Target, a cupin from Armatimonadota (possibly one domain of the protein): MDAKAYCWTDVEEDSPIALLTRRKIQGEQILLANVRLTEGCHVALHQHVSEQMAILVTGHVRWTIGADGDPAQYQLEMRGGEVLHLPSLIWHGVDALADTHFIDVLSPPGAMGVDSQKS

Starting design, a 93-residue helical minibinder: NNFQAEYESASEEYDKLAKRLREAMKRAARGDPEGAVEAPLLRKELLEIEREMDILKKLMRAQARMAGGGGSSESVEAVLSDSEREFLRRRRQ

The site lay in the target's loops. The binder's first helix faced target Q47 and L89, while its second ran past target H48, V49, P108, A111, D115 and S116. All structures and binding outcomes here were computed, not measured. Residues belong to the binder unless assigned to the target.

## Mutant 1: Y14H/D15G/M25R

In the first helix, Y14 rested against target Q47, D15 grazed the same residue, and M25 grazed target L89. The prediction for Y14H/D15G/M25R was that binding fell sharply. No reliable complex was obtained. Glycine may have destabilized the helix, although the three edits could not be separated.

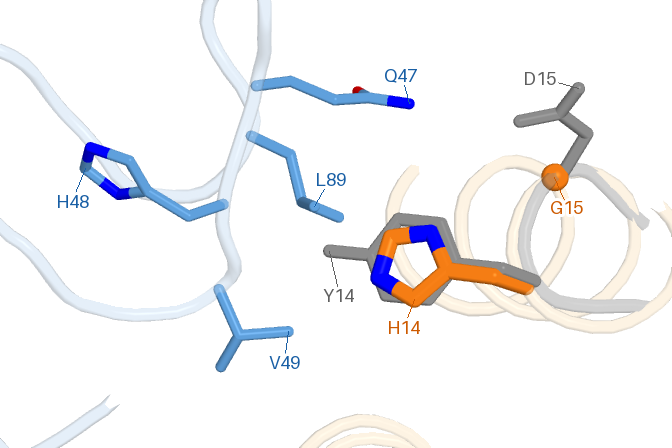
Y14H/D15G overlaid on the earlier pose near target Q47 and L89, with old side chains gray, new ones orange and target residues blue. Throughout, dashed lines are the polar contacts of just the one model drawn; only those that persist from model to model count as bonds in the text.

## Mutant 2: A18R/L21A/L47V

A18 and L21 both lay against target L89, and L47 against target V49 and P108. With A18R/L21A/L47V in place, the binder was predicted to underperform the running best by a wide margin. Its placement was uncertain. Shortening two leucines and putting a charge beside target L89 probably weakened nonpolar packing on both helices.

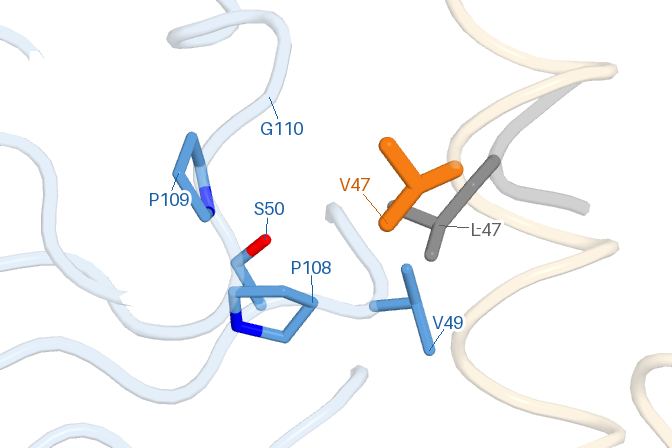
L47V beside target V49, P108 and P109.

## Mutant 3: Y14L/L21T/K57S

Y14 contacted target Q47, L21 target L89, and K57 target S116. Y14L/L21T/K57S was annotated as affinity-reducing in the prediction. L14 found no lasting partner, and A18 lost target L89, which T21 kept and L46 gained. S57 hydrogen-bonded to the backbone of target D115, apparently too little to offset the looser first helix.

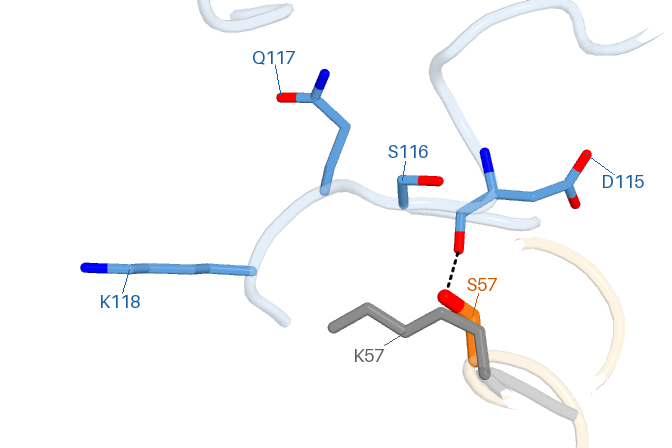
K57S beside target D115 and S116.

## Mutant 4: Y14L/D15L

Both edits lay by target Q47, which Y14 leaned on and D15 only brushed. Y14L/D15L was predicted to yield a much looser binder, and no dependable pose emerged. Since a mutant carrying Y14L had already docked, suspicion fell on D15L or the combination: two leucines may be poor neighbours for a polar amide.

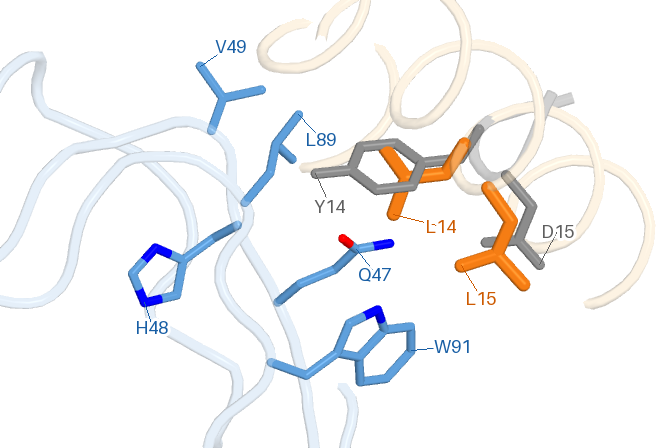
Y14L/D15L overlaid on the earlier pose near target Q47, L89 and W91.

## Mutant 5: Y14H/R43V

Y14 lay against target Q47, and R43 against target V49. The computed call for Y14H/R43V was that binding rose, and this became the running best.

H14 kept target Q47, while V43 touched both target V49 and P108. R61 gained a hydrogen bond to the backbone of target Q117, although L21 and R22 lost their hold on target L89 and R22 its bond to target Q47. Valine plausibly suited the nonpolar patch better than arginine, but neither edit was tested alone. Y14H was evidently tolerable, despite mutant 1.

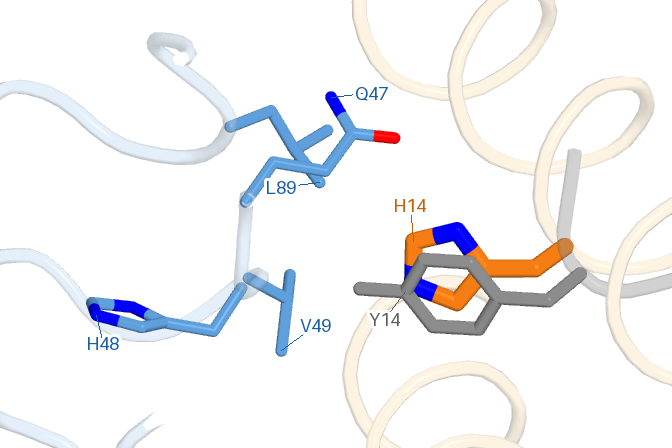
Y14H beside target Q47, H48 and V49.

## Mutant 6: P40K/R89A

Neither P40, in the second helix, nor R89, in the fourth, had a persistent target contact. With P40K/R89A in place, the binder roughly matched the running best in predicted binding. The replacements also stayed clear of the target, which probably explained the indifference. They were not retained.

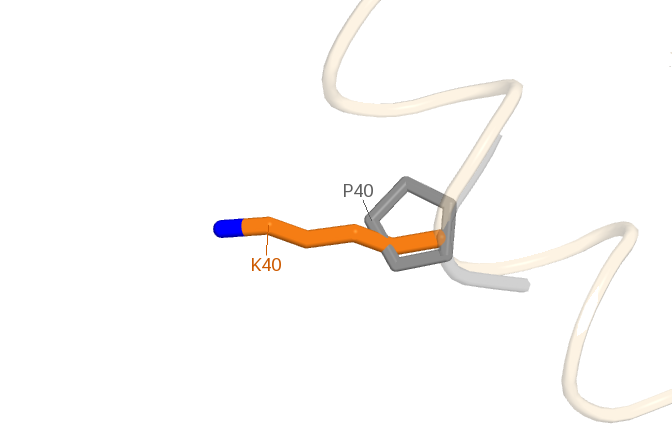
P40K, with no target residue near enough to be drawn.

## Mutant 7: E50I/D54T/R61N

E50 sat against target H48 and V49 and hydrogen-bonded to the latter's backbone. D54 touched the like-charged target D115, while R61 bonded to the backbone of target D115 and Q117 and touched target S119. The computed annotation for E50I/D54T/R61N was strongly affinity-reducing. No convincing pose remained. Isoleucine cannot reproduce the glutamate's hydrogen bond and asparagine lacks arginine's reach, so the second helix may have lost anchors in separate places.

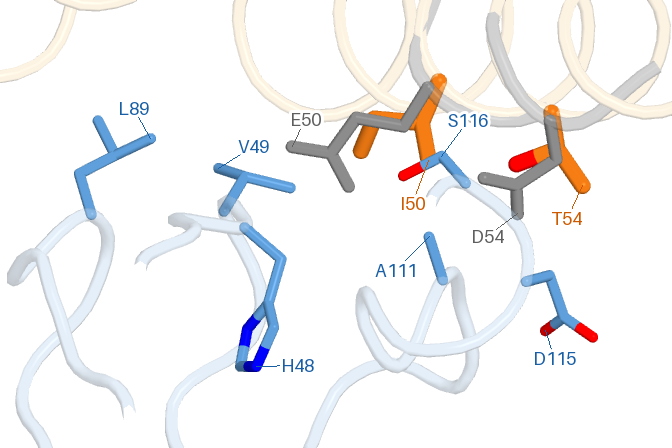
E50I/D54T overlaid on the earlier pose near target H48, V49 and D115.

## Mutant 8: Q4E/M25R

Q4 and M25, both in the first helix, made no sustained contact with the target in the running best. Q4E/M25R yielded a tighter predicted binder, and both edits were carried forward. E4 remained out of contact, whereas R25 hydrogen-bonded to target S88. A long donor side chain reaching the edge of the site was the likeliest explanation, though a contribution from Q4E was not excluded. With Y14H and M25R now accommodated together, D15G became the main suspect in mutant 1.

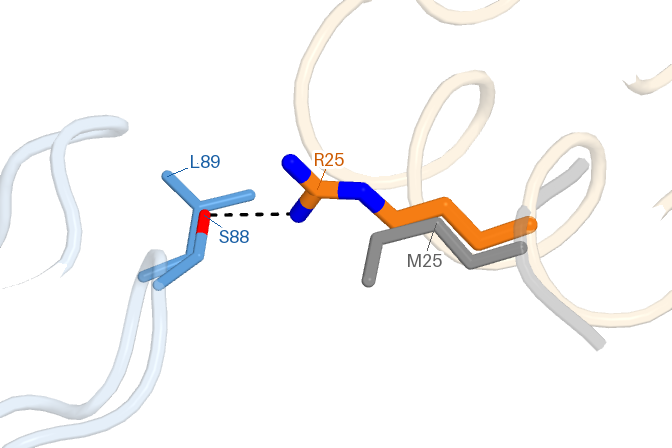
M25R beside target S88 and L89.

## Mutant 9: L47Q/E50H

L47 covered target V49 and P108, and E50 met target H48 and V49, bonding to the V49 backbone. For L47Q/E50H, the call was a steep drop in predicted binding. The binder could not be placed with confidence. The edits put an amide on a nonpolar patch and removed a hydrogen-bonding carboxylate, either of which could have been costly.

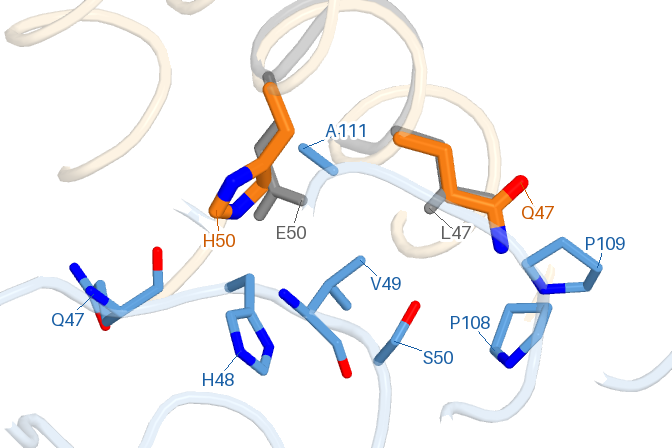
L47Q/E50H overlaid on the earlier pose near target H48, V49 and P108.

## Mutant 10: A18W/D54T

A18 nestled against target L89, and D54 against target D115 despite their shared charge. Carrying A18W/D54T, the binder was expected to underperform the running best. W18 touched target L89 and Q47, hydrogen-bonding to the latter, and T54 still met target D115, but R61 lost its bond to that residue's backbone. New contacts and the removal of a like charge were thus insufficient, perhaps because the bulky indole shifted the binder.

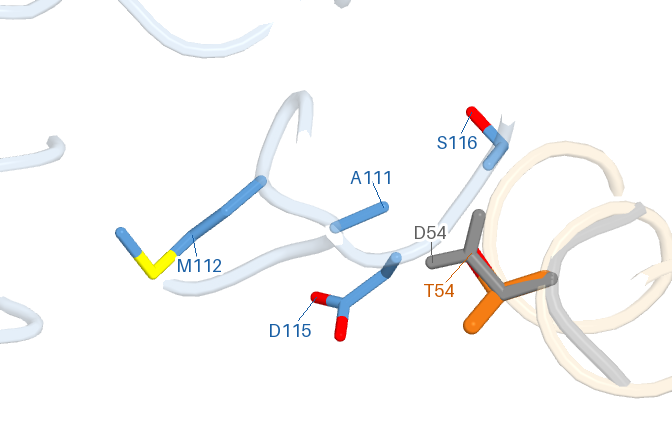
D54T beside target A111, D115 and S116.

## Mutant 11: L47I/E50S/D54V

Along the second helix, L47 contacted target V49 and P108, E50 held target H48 and V49, and D54 adjoined target D115. L47I/E50S/D54V was classed by prediction as severely affinity-reducing, with no trustworthy pose. Serine was probably too short to reach the target V49 backbone, and two β-branched residues may also have strained the helix.

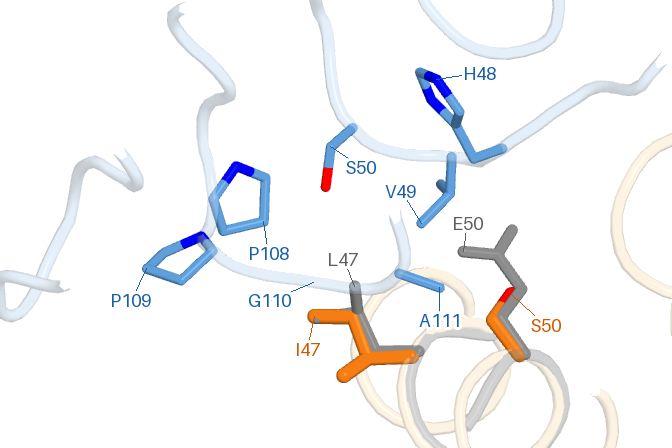
L47I/E50S overlaid on the earlier pose near target H48, V49 and P108.

## Mutant 12: R22F/E50F

R22 now only skimmed target Q47 and L89, while E50 retained its packing on target H48 and V49 and its backbone bond. Applied to this binder, R22F/E50F gave far looser predicted binding. No well-defined complex formed in the model. Phenylalanine offers bulk but no hydrogen-bond acceptor, and the recurring pattern implicated the loss of E50, although R22F may have contributed.

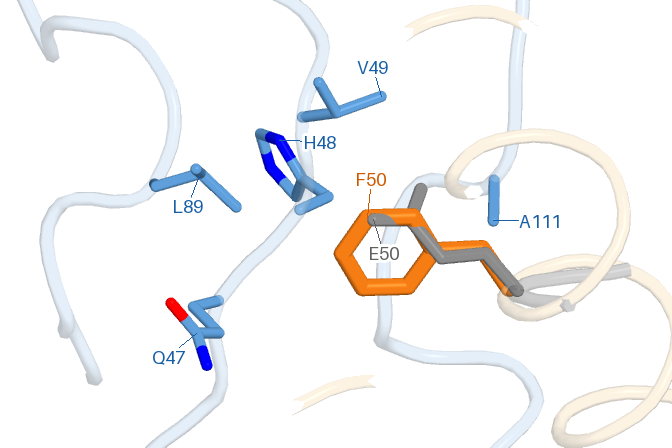
E50F overlaid on the earlier pose near target H48, V49 and A111.

## Mutant 13: D15Q/V43I/L47W

D15 lightly touched target Q47, V43 rested on target V49, and L47 spanned target V49 and P108. The modelled call for D15Q/V43I/L47W was that binding dropped greatly.

Q15 had no stable contact and I43 kept target V49. W47 left that valine, retaining target P108 and bonding to the backbone of target P109. Y7, R22 and K57 gained contacts with target S116, Q47 and D115 respectively, while R61 lost its bond to target Q117. Tryptophan may have fitted the patch poorly, but the contacts did not explain so large a decline.

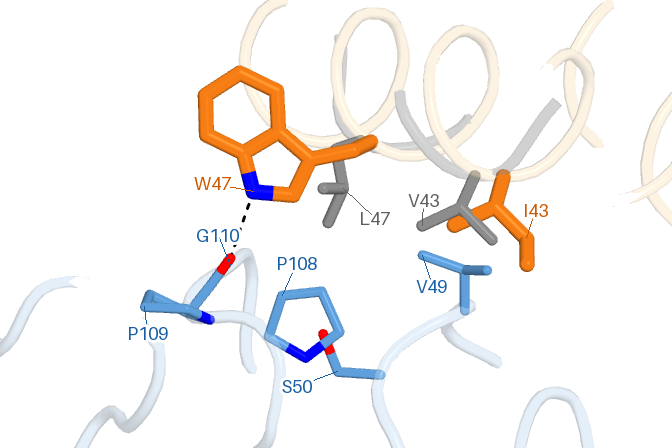
L47W/V43I beside target V49, P108 and P109.

## Mutant 14: D54H/R61W

D54 abutted the acidic target D115, and R61 bonded to the backbone of target D115 and Q117 while touching target S119. With D54H/R61W, the binder fell short of the running best in the prediction. H54 touched target D115 and bonded to its backbone; W61 lay against target K118 and S119 without the arginine's bonds. Losing those may have outweighed the new contacts, or histidine may have been a poor fit.

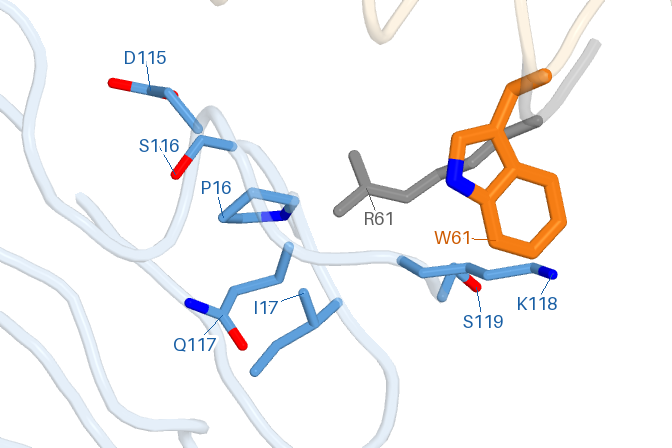
R61W beside target D115, Q117, K118 and S119.

## Mutant 15: E48Q/K57A/K58L

In the second helix, K57 leaned on target S116, whereas E48 and K58 had no regular target partner. The predicted annotation for E48Q/K57A/K58L was affinity-enhancing, making it the running best.

A57 kept target S116, and Q48 and L58 stayed off the target. The gains appeared in the first helix, where Y7 packed against target K118 and E8 formed a salt bridge with it. Removing two lysines may have eased the approach of this positive residue, though no single edit could be credited.

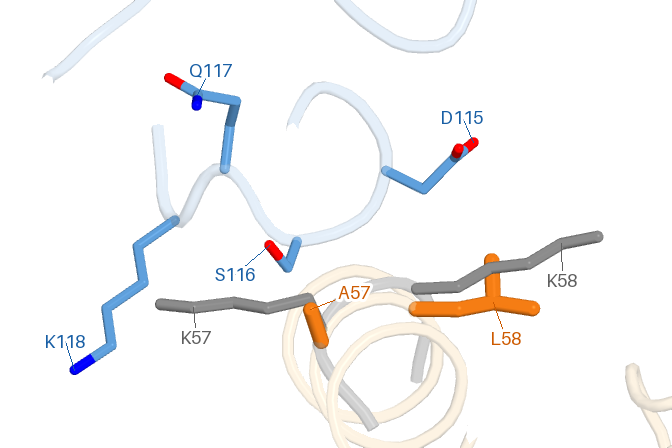
K57A/K58L beside target S116, Q117 and K118.

## Mutant 16: H14N/R61Y

H14 rested on target Q47, and R61 bonded to the backbone of target D115. H14N/R61Y yielded a binder predicted to be about equivalent to the running best, and was not kept. N14 only grazed target Q47. Y61 lay against target K118 and S119, while Y7 and E8 lost target K118. Tyrosine packing may have compensated for these losses, so arginine was not indispensable at this position.

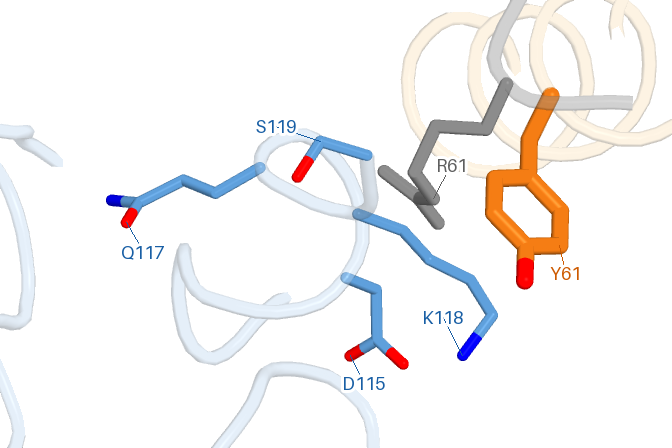
R61Y beside target D115, K118 and S119.

## Mutant 17: A18L/R61E

A18 touched target L89, and R61 donated a hydrogen bond to the target D115 backbone. The call for A18L/R61E was that predicted binding went down. L18 kept target L89, but E61 had no lasting contact, H14 left target Q47, and the bridge from E8 to target K118 disappeared. Glutamate cannot donate to a backbone carbonyl, and leucine, like tryptophan earlier, may have crowded position 18.

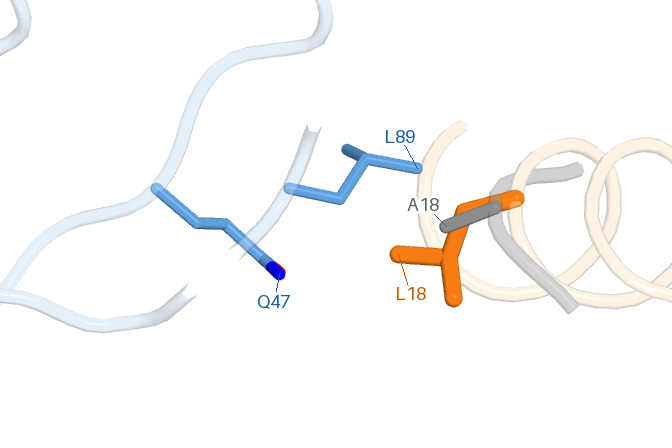
A18L beside target Q47 and L89.

## Mutant 18: L46M/E50T

L46 lay on target V49, while E50 contacted target H48, V49 and A111 and bonded to the V49 backbone. With L46M/E50T in place, the binder was computed to trail the running best by far.

M46 merely brushed target L89, and T50 target A111 and S116. D54 gained a bond to target S116 and M60 reached target K118, but R61 lost its backbone bond. Both edited positions had released target V49, which probably mattered more than the peripheral gains.

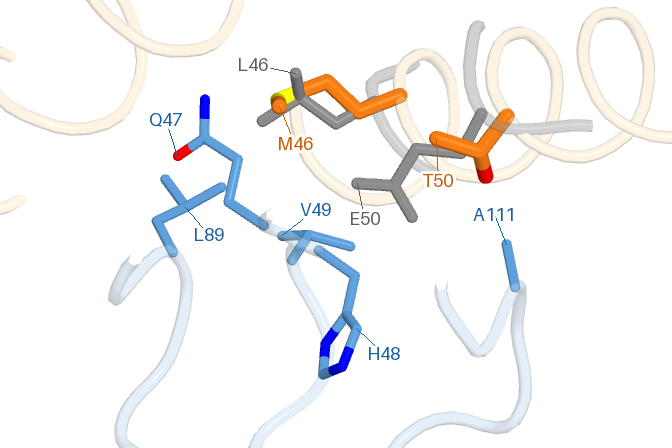
E50T/L46M beside target H48, V49, L89 and A111.

## The final design and the target's preferences

The best design overall was mutant 15, carrying Q4E/Y14H/M25R/R43V/E48Q/K57A/K58L: NNFEAEYESASEEHDKLAKRLREARKRAARGDPEGAVEAPLLVKELLQIEREMDILALLMRAQARMAGGGGSSESVEAVLSDSEREFLRRRRQ

Its predicted binding was far better than that of the starting design, and its interface was modelled with confidence.

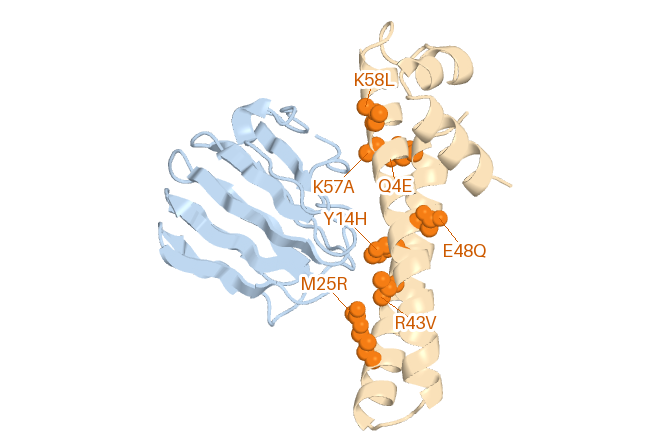
The final complex, with the target pale blue, the binder pale orange and side chains differing from the start as orange spheres.

The predictions favored an interface centred on target V49, enclosed by the aliphatic V43, L46 and L47, with L47 also reaching target P108. Beside them, E50 packed against target H48, V49 and A111 and bonded to the V49 backbone. Every mutant replacing E50 or L47 was predicted to bind far worse, although each carried other edits.

On the first helix, the favored arrangement was H14 against target Q47, a small A18 and nonpolar L21 against target L89, and a long donor, R25, reaching target S88. Further along the site, Y7 and the acidic E8 engaged target K118, a small A57 met target S116, and R61 bonded to the target D115 backbone, with tyrosine a possible alternative there. D54 bonded to the target S116 backbone, and no mutant replacing it improved the prediction, despite its like-charged neighbour.

Allowing for edits having come in groups, the predictions argued against replacing E50, L47 or D15, enlarging A18, or placing an acid at position 61. They favored preserving the close fit around target V49 while adding complementary contacts at the edges of the site.